# Substitutions in a minibinder against an mRNA interferase

This site on an mRNA interferase from the Terrabacteria group posed a problem of mixed chemistry. A loop, a strand and neighbouring helices placed greasy side chains among charges of both signs and exposed backbone groups. A binder had to cover the nonpolar surface while compensating the polar groups for the water it displaced.

Target sequence: MIRRGDIHSVNLDPTRGSEANKRRPAVIVSNNEANATATRLGRGVITVVPVTSNIERIYPFQVLLAAVDTGLDRNSKAQAEQIRSIAVERVGARLGVVPNAIMLEIDEALRLHLGL

Starting binder, 68 residues: NNHNLSPEERRSIRRRIEEYSEAISILEAQIKRVEKEGDSEQQRREKAMYERQLQRRKRMKEELEAML

Computed backbone of the complex, before any changes:
């Protein structure tokens, strides 16, 4: 089950090869009707916001994700400016969840970055 | 103060406080950076986003500190 606000391991590099095993945490941001359809069909896209543990700098369109809040193993940030669509097959295991209050911060970051 | 906490539970709570303290320090630094860049409407919006994140993490840290 893929739901908005969950954090999944995702394969952001579509190229093949063993060196292309760069899996990253990402926050699911596509709506749940779309997520359910893609999962049921085994085809389609899921929209995600990538997560990184590099938090030396936090830009205004990025949201700090505390490990204690999310189930991640270290403090990280959601990078709203890196929003992207990926094939549903690239979505792996669930690593955690973003609390609703923090998802509202991600919503604001997306609006800021996207000019909405 | 909760006297029912084991030493392991107290250590875990202190580690969580440390995680929030790191987040708070980073956000405070970003607010200072935005303030130095100017005072445009865009910069005020950016500062407000950091401040909302900062205040939420401060509240969560205070709640953890109250458990010790």

All structures and changes in binding were computed, and none was confirmed by measurement. The binder met the site with two helices. Each mutant was made from, and compared with, the working design, meaning the best one up to that point. Residues belong to the binder unless marked as the target's.

## 1. E46Y

E46, on helix 2, lay against target P60. With tyrosine there, predicted binding was improved, and the mutant became the working design. The ring kept the proline contact and also reached target L112, probably suiting this nonpolar patch better than a carboxylate did.

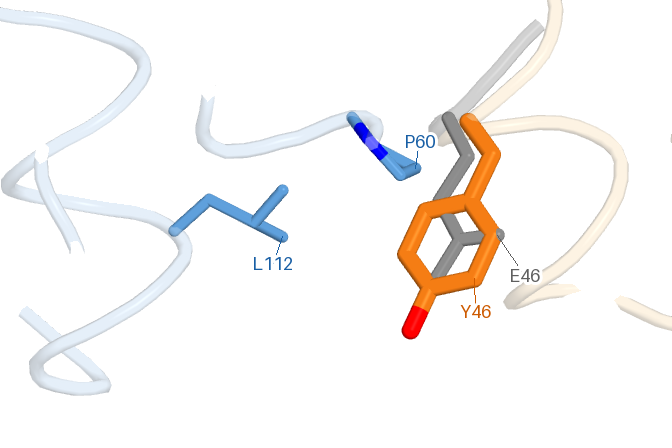
E46Y beside target P60 and L112, with the old side chain gray, the new one orange and target residues blue, as in all close-ups. Here and below, any dashes link polar atoms that lie close in one sampled model; the text counts only contacts that most of the models share.

## 2. Y46F

Y46 spanned target P60 and L112. Removing its hydroxyl left predicted binding essentially unchanged, and tyrosine stayed. Phenylalanine touched the same residues, although M49 lost contact with target A109. The ring therefore seemed to be the useful part.

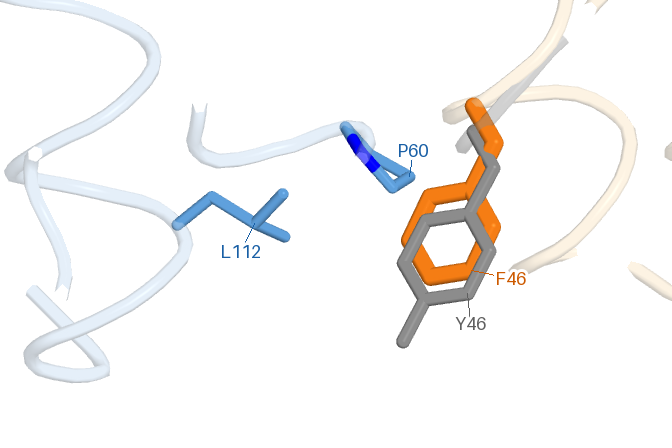
Y46F with target P60 and L112.

## 3. Q30E

Q30, on helix 1, rested on I58 in the target's loop. Glutamate improved predicted binding and was carried forward. While still touching I58, it packed against target R57, formed a salt bridge with it and hydrogen-bonded to the target's I58 backbone. A similarly shaped side chain with a complementary charge likely explained the gain.

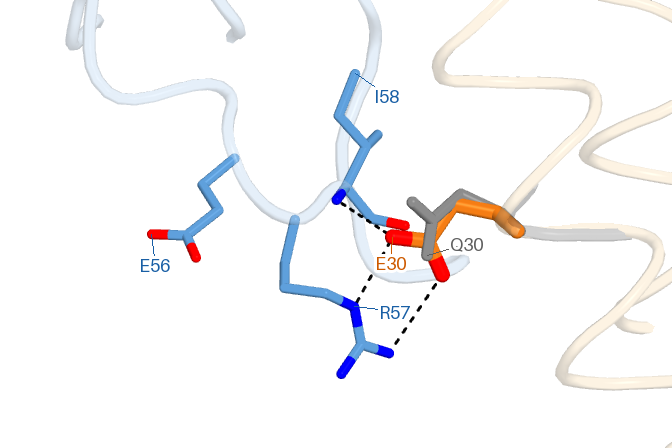
Q30E with target E56, R57 and I58.

## 4. E30R

E30 paired with target R57 and bonded to the target's I58 backbone. Reversing its charge greatly reduced predicted binding, so glutamate was retained. No reliable bound arrangement emerged. Arginine presumably replaced the attraction to target R57 with repulsion.

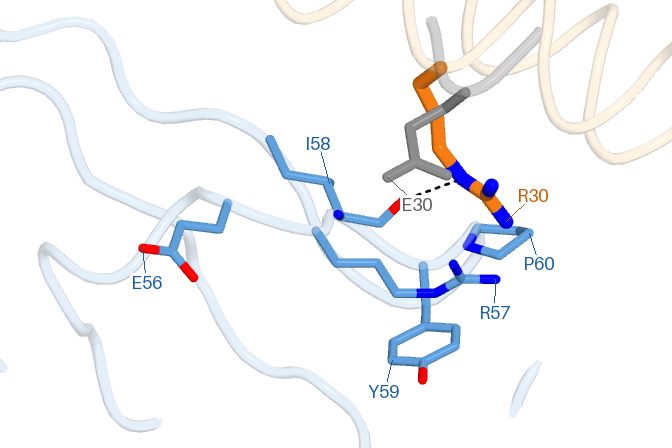
E30R with the target loop from E56 to P60.

## 5. E19I

E19, on helix 1, hydrogen-bonded to the backbone of target V68 and, through its own backbone, to target N75. Predicted binding was reduced with isoleucine, which was not kept. It only grazed target A66, V68 and N75, while Y20 lost target A66 and M49 lost target L112. Weak nonpolar contact apparently could not replace the hydrogen bonds.

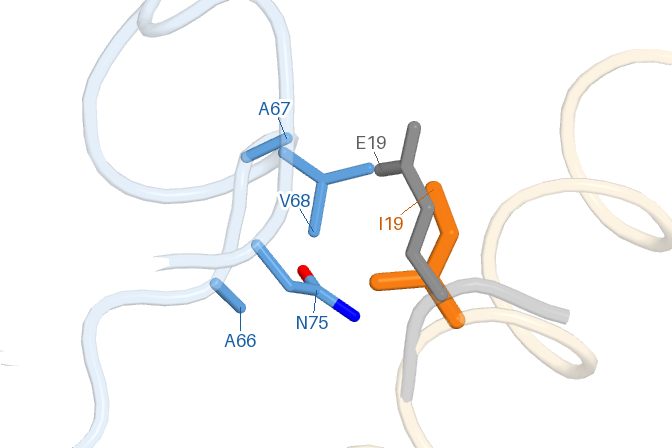
E19I with target A66, A67, V68 and N75.

## 6. Y50K

Y50, on helix 2, covered target I58, Y59 and P60 and hydrogen-bonded to the target's I58 backbone. Lysine sharply reduced predicted binding and was discarded. The complex could not be modelled with confidence. A positive charge may have been costly against this largely nonpolar stretch of loop, not far from target R57.

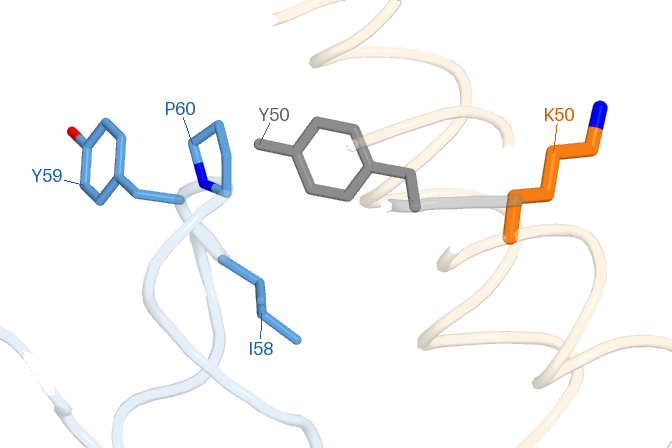
Y50K laid onto the working design's pose, with target I58, Y59 and P60.

## 7. Y20W

Y20, on helix 1, lay across target A66, V68 and D69 and hydrogen-bonded to the aspartate. Predicted binding was greatly reduced by tryptophan, so tyrosine remained. The larger ring sat on target L64 and A66, and L27 also reached target L64. However, the bond to target D69 disappeared, as did the hydrogen bonds of E19 and E22, suggesting that the bulk had unseated this part of the helix.

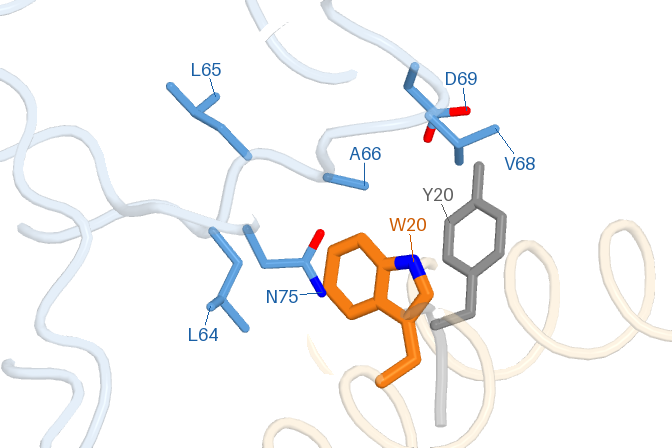
Y20W with target L64, A66, V68, D69 and N75.

## 8. E22Y

E22, on helix 1, hydrogen-bonded to target N75. The tyrosine mutant had reduced predicted binding and was dropped. Its ring found target I55, and R56 gained packing on target E105, but E19 lost its hydrogen bonds and Y20 left target A66. The new packing probably did not repay the loss of the polar network around target N75.

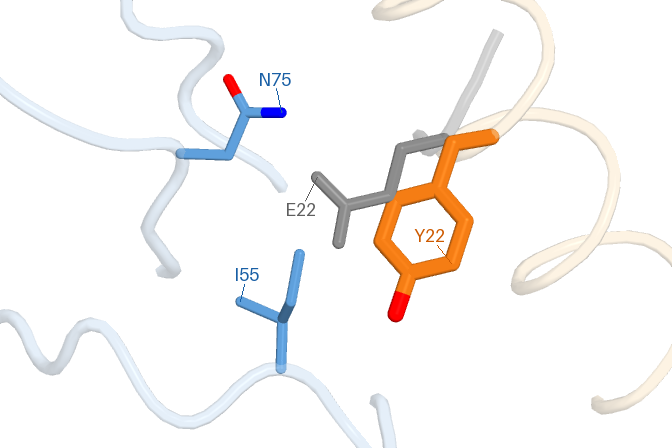
E22Y with target I55 and N75.

## 9. E30W + M49I

E30 held target R57 and I58, while M49, on helix 2, touched target E108, A109 and L112. Together the substitutions reduced predicted binding severely, and neither was adopted. No dependable model of the complex resulted. Losing the salt bridge was a plausible cause, though this mutant could not separate the two changes.

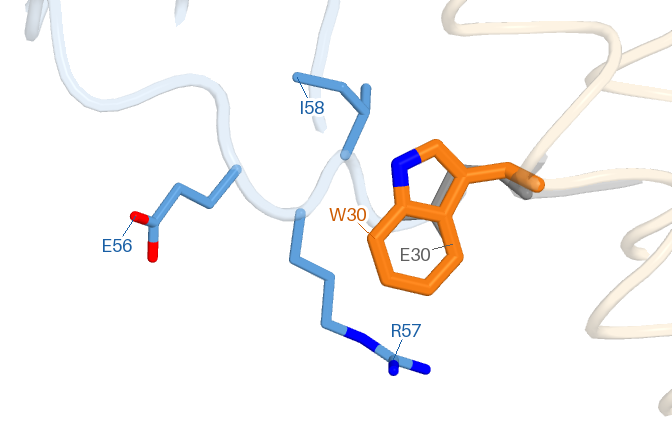
E30W with target E56, R57 and I58.

## 10. M49I + M60I

M49 rested on the target helix bearing E108, A109 and L112, whereas M60 had no lasting target contact. Predicted binding was about unchanged, and both methionines stayed. I49 merely brushed target P60, E108 and L112, and I60 remained uninvolved. R16 gained a salt bridge to target D69 and E19 gained packing, while Y20, A23 and Q53 each gave up some contact. These shifts may have cancelled out. The tolerance of I49 here also pointed toward E30W as the main problem in mutant 9.

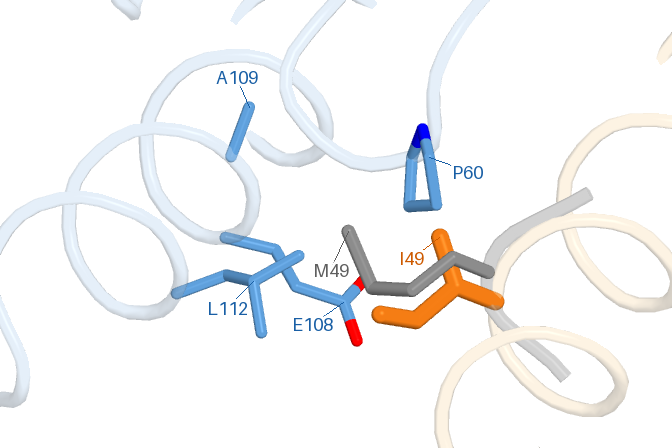
M49I with target P60, E108, A109 and L112.

## 11. Y50Q

Y50 combined packing on target I58, Y59 and P60 with a bond to the loop's backbone. Glutamine left predicted binding about unchanged and was not carried forward. It preserved the hydrogen bond to target I58 and the packing on target P60, though Y20 lost target A66. Given the lysine result, a neutral hydrogen-bonding group seemed to matter more than the ring.

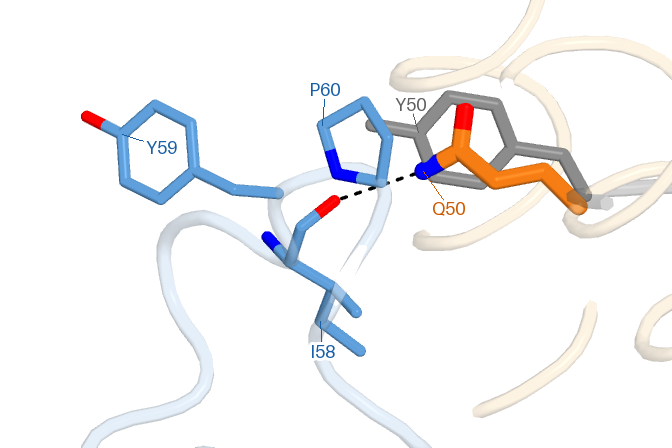
Y50Q with target I58, Y59 and P60.

## 12. Y20L

Y20 touched target A66 and V68 and bonded to target D69. With leucine, predicted binding was reduced, and the working design stood. L20 reached only target V68, and R45 slipped off target L112. Since both a smaller and a larger replacement lost the bond to target D69, tyrosine's reach and hydroxyl appeared well matched to this spot.

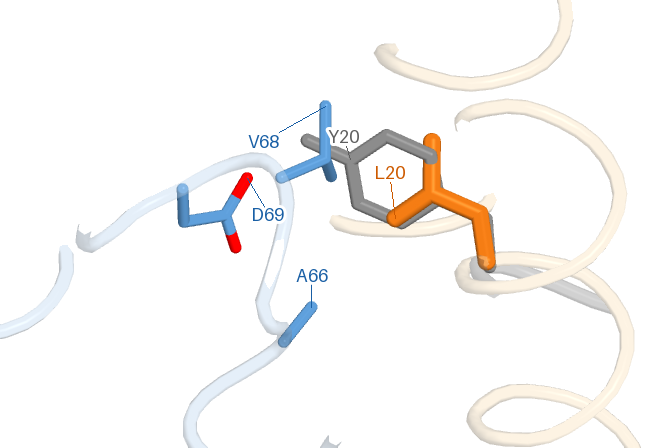
Y20L with target A66, V68 and D69.

## 13. R33Y

R33, on helix 1, packed against target R57 despite their like charges. Tyrosine greatly reduced predicted binding and was rejected. It still lay against target R57, so the contacts did not explain the drop. Removing an apparent repulsion was no guarantee of a gain.

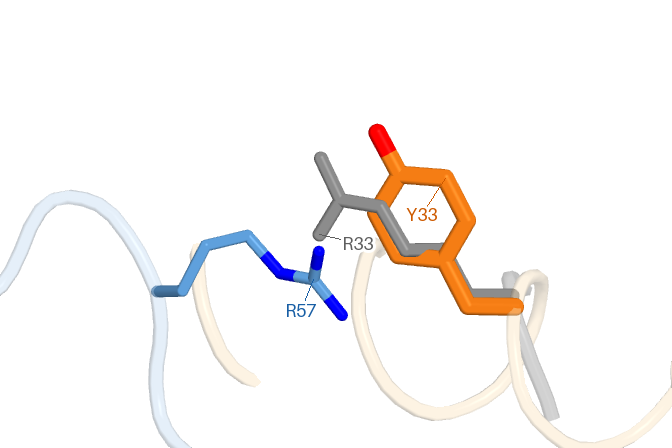
R33Y with target R57.

## 14. R45F + Y46W

R45, on helix 2, touched target L112, and Y46 touched target P60 and L112. Predicted binding was strongly reduced for the pair, which was set aside. The new rings kept those partners, L27 reached target L64 and R56 packed on target E105. The contacts offered no clear explanation, and neither substitution could be blamed individually.

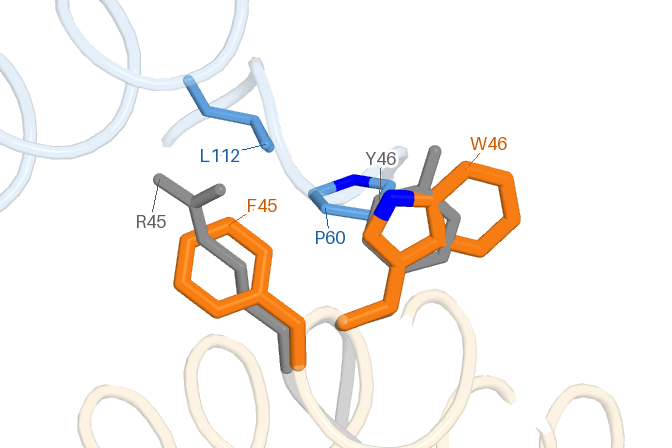
R45F + Y46W with target P60 and L112.

## 15. R33Y + Y50M

R33 lay against target R57, and Y50 covered the adjoining loop and bonded to its backbone. The combination reduced predicted binding and was not kept. Y33 scarcely met target R57, while M50 packed on target I58 and P60 without a hydrogen bond. The drop was milder than for R33Y alone, so it could not be taken as evidence against methionine.

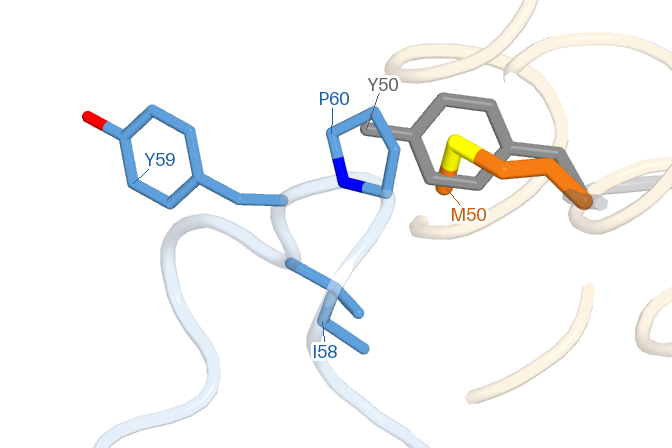
Y50M with target I58, Y59 and P60.

## 16. A23L + Q53R

A23, on helix 1, touched L64 in the target's strand. Q53, on helix 2, packed on target V63 and hydrogen-bonded to the backbone of target Q62 and L64. Predicted binding was greatly improved, and both substitutions entered the working design.

L23 spread over target L64, A66 and N75. R53 bonded to the backbone of target P60 and Q62, packed on target E105 and formed a salt bridge with target E108. I26 and L27 also settled onto target L64 and E19 onto target N75, although R45 lost target L112 and M49 lost target A109. Fuller burial of target L64 and a cation beside the acidic helix could each have helped, but neither substitution was tested alone.

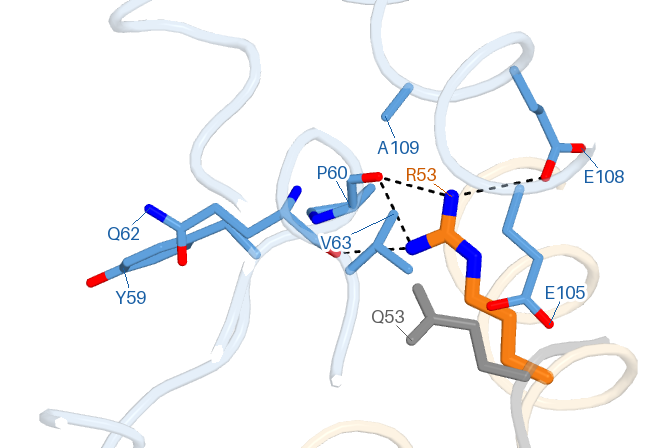
Q53R with target P60, Q62, V63, E105 and E108.

## 17. A29K

A29, on helix 1, made no consistent contact with the target. Predicted binding was effectively unchanged with lysine, so alanine stayed. E19 gained packing on target V68, but K29 found no partner, as expected for a position outside the interface.

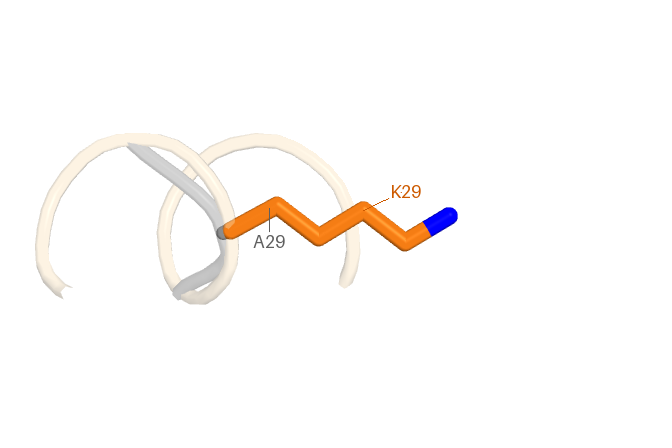
A29K, with no target residue near enough to draw.

## 18. E19D + M49R

E19 bonded to the backbone of target V68 and to target N75, while M49 now rested on target P60, E108 and L112. This pair reduced predicted binding and was not adopted. D19 kept its contacts with target N75 but lost the bond to target V68. R49 kept methionine's partners and added a salt bridge to target E108. Aspartate's shorter reach may have been the cost, consistent with E19I, but crowding of positive charge near R52 and R53 was also possible.

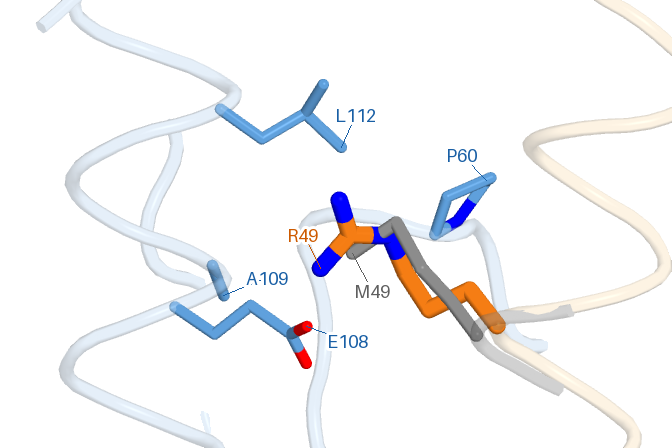
M49R with target P60, E108, A109 and L112.

## 19. Q55A

Q55, on helix 2, had no persistent target contact. Trimming it to alanine left predicted binding about unchanged, and glutamine was retained. A55 was likewise out of contact, so probably little had been at stake.

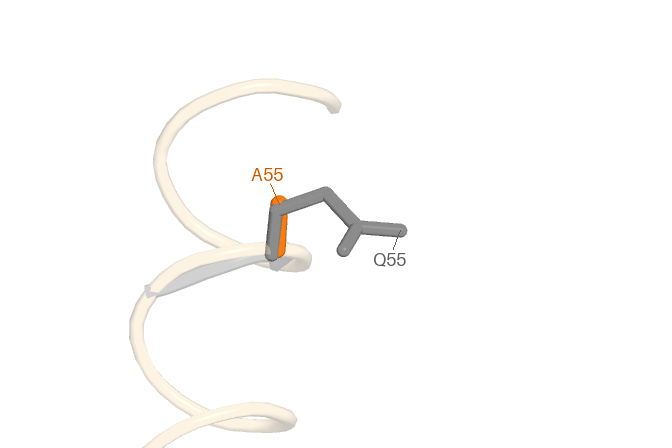
Q55A, with no target residue close enough to show.

## What the target wanted from a binder

The best design was mutant 16, carrying A23L + Q30E + Y46Y's parent change, E46Y, together with Q53R. Its interface was modelled with confidence, and its predicted binding was greatly improved over the start.

Final sequence: NNHNLSPEERRSIRRRIEEYSELISILEAEIKRVEKEGDSEQQRRYKAMYERRLQRRKRMKEELEAML

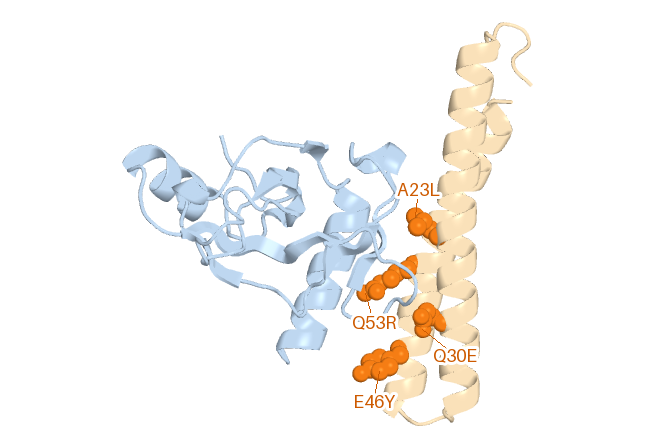
The final complex, with the target pale blue, the binder pale orange and side chains that differ from the start as orange spheres.

Along the target's loop, the predictions favored an acid at position 30 to pair with target R57, and retention of arginine at 33. Position 46 suited a tyrosine or phenylalanine ring over target P60 and L112. Position 50 accepted tyrosine or glutamine, both neutral and able to bond to the target's I58 backbone.

In the centre, the predictions favored leucine at 23 together with arginine at 53. L23, I26 and L27 enclosed target L64, while R52, R53, R56 and the binder's R57 met target E105 and E108, though only position 53 of those four was varied. Toward target V68, D69 and N75, they favored keeping the hydrogen bonds of E19, Y20 and E22.

The predictions argued against positive charge at 30 or 50, tyrosine at 33, the R45F + Y46W pair, and trading hydrogen bonds for nonpolar packing at 19, 20 or 22. Substitutions at 29 and 55, away from the interface, offered no predicted benefit.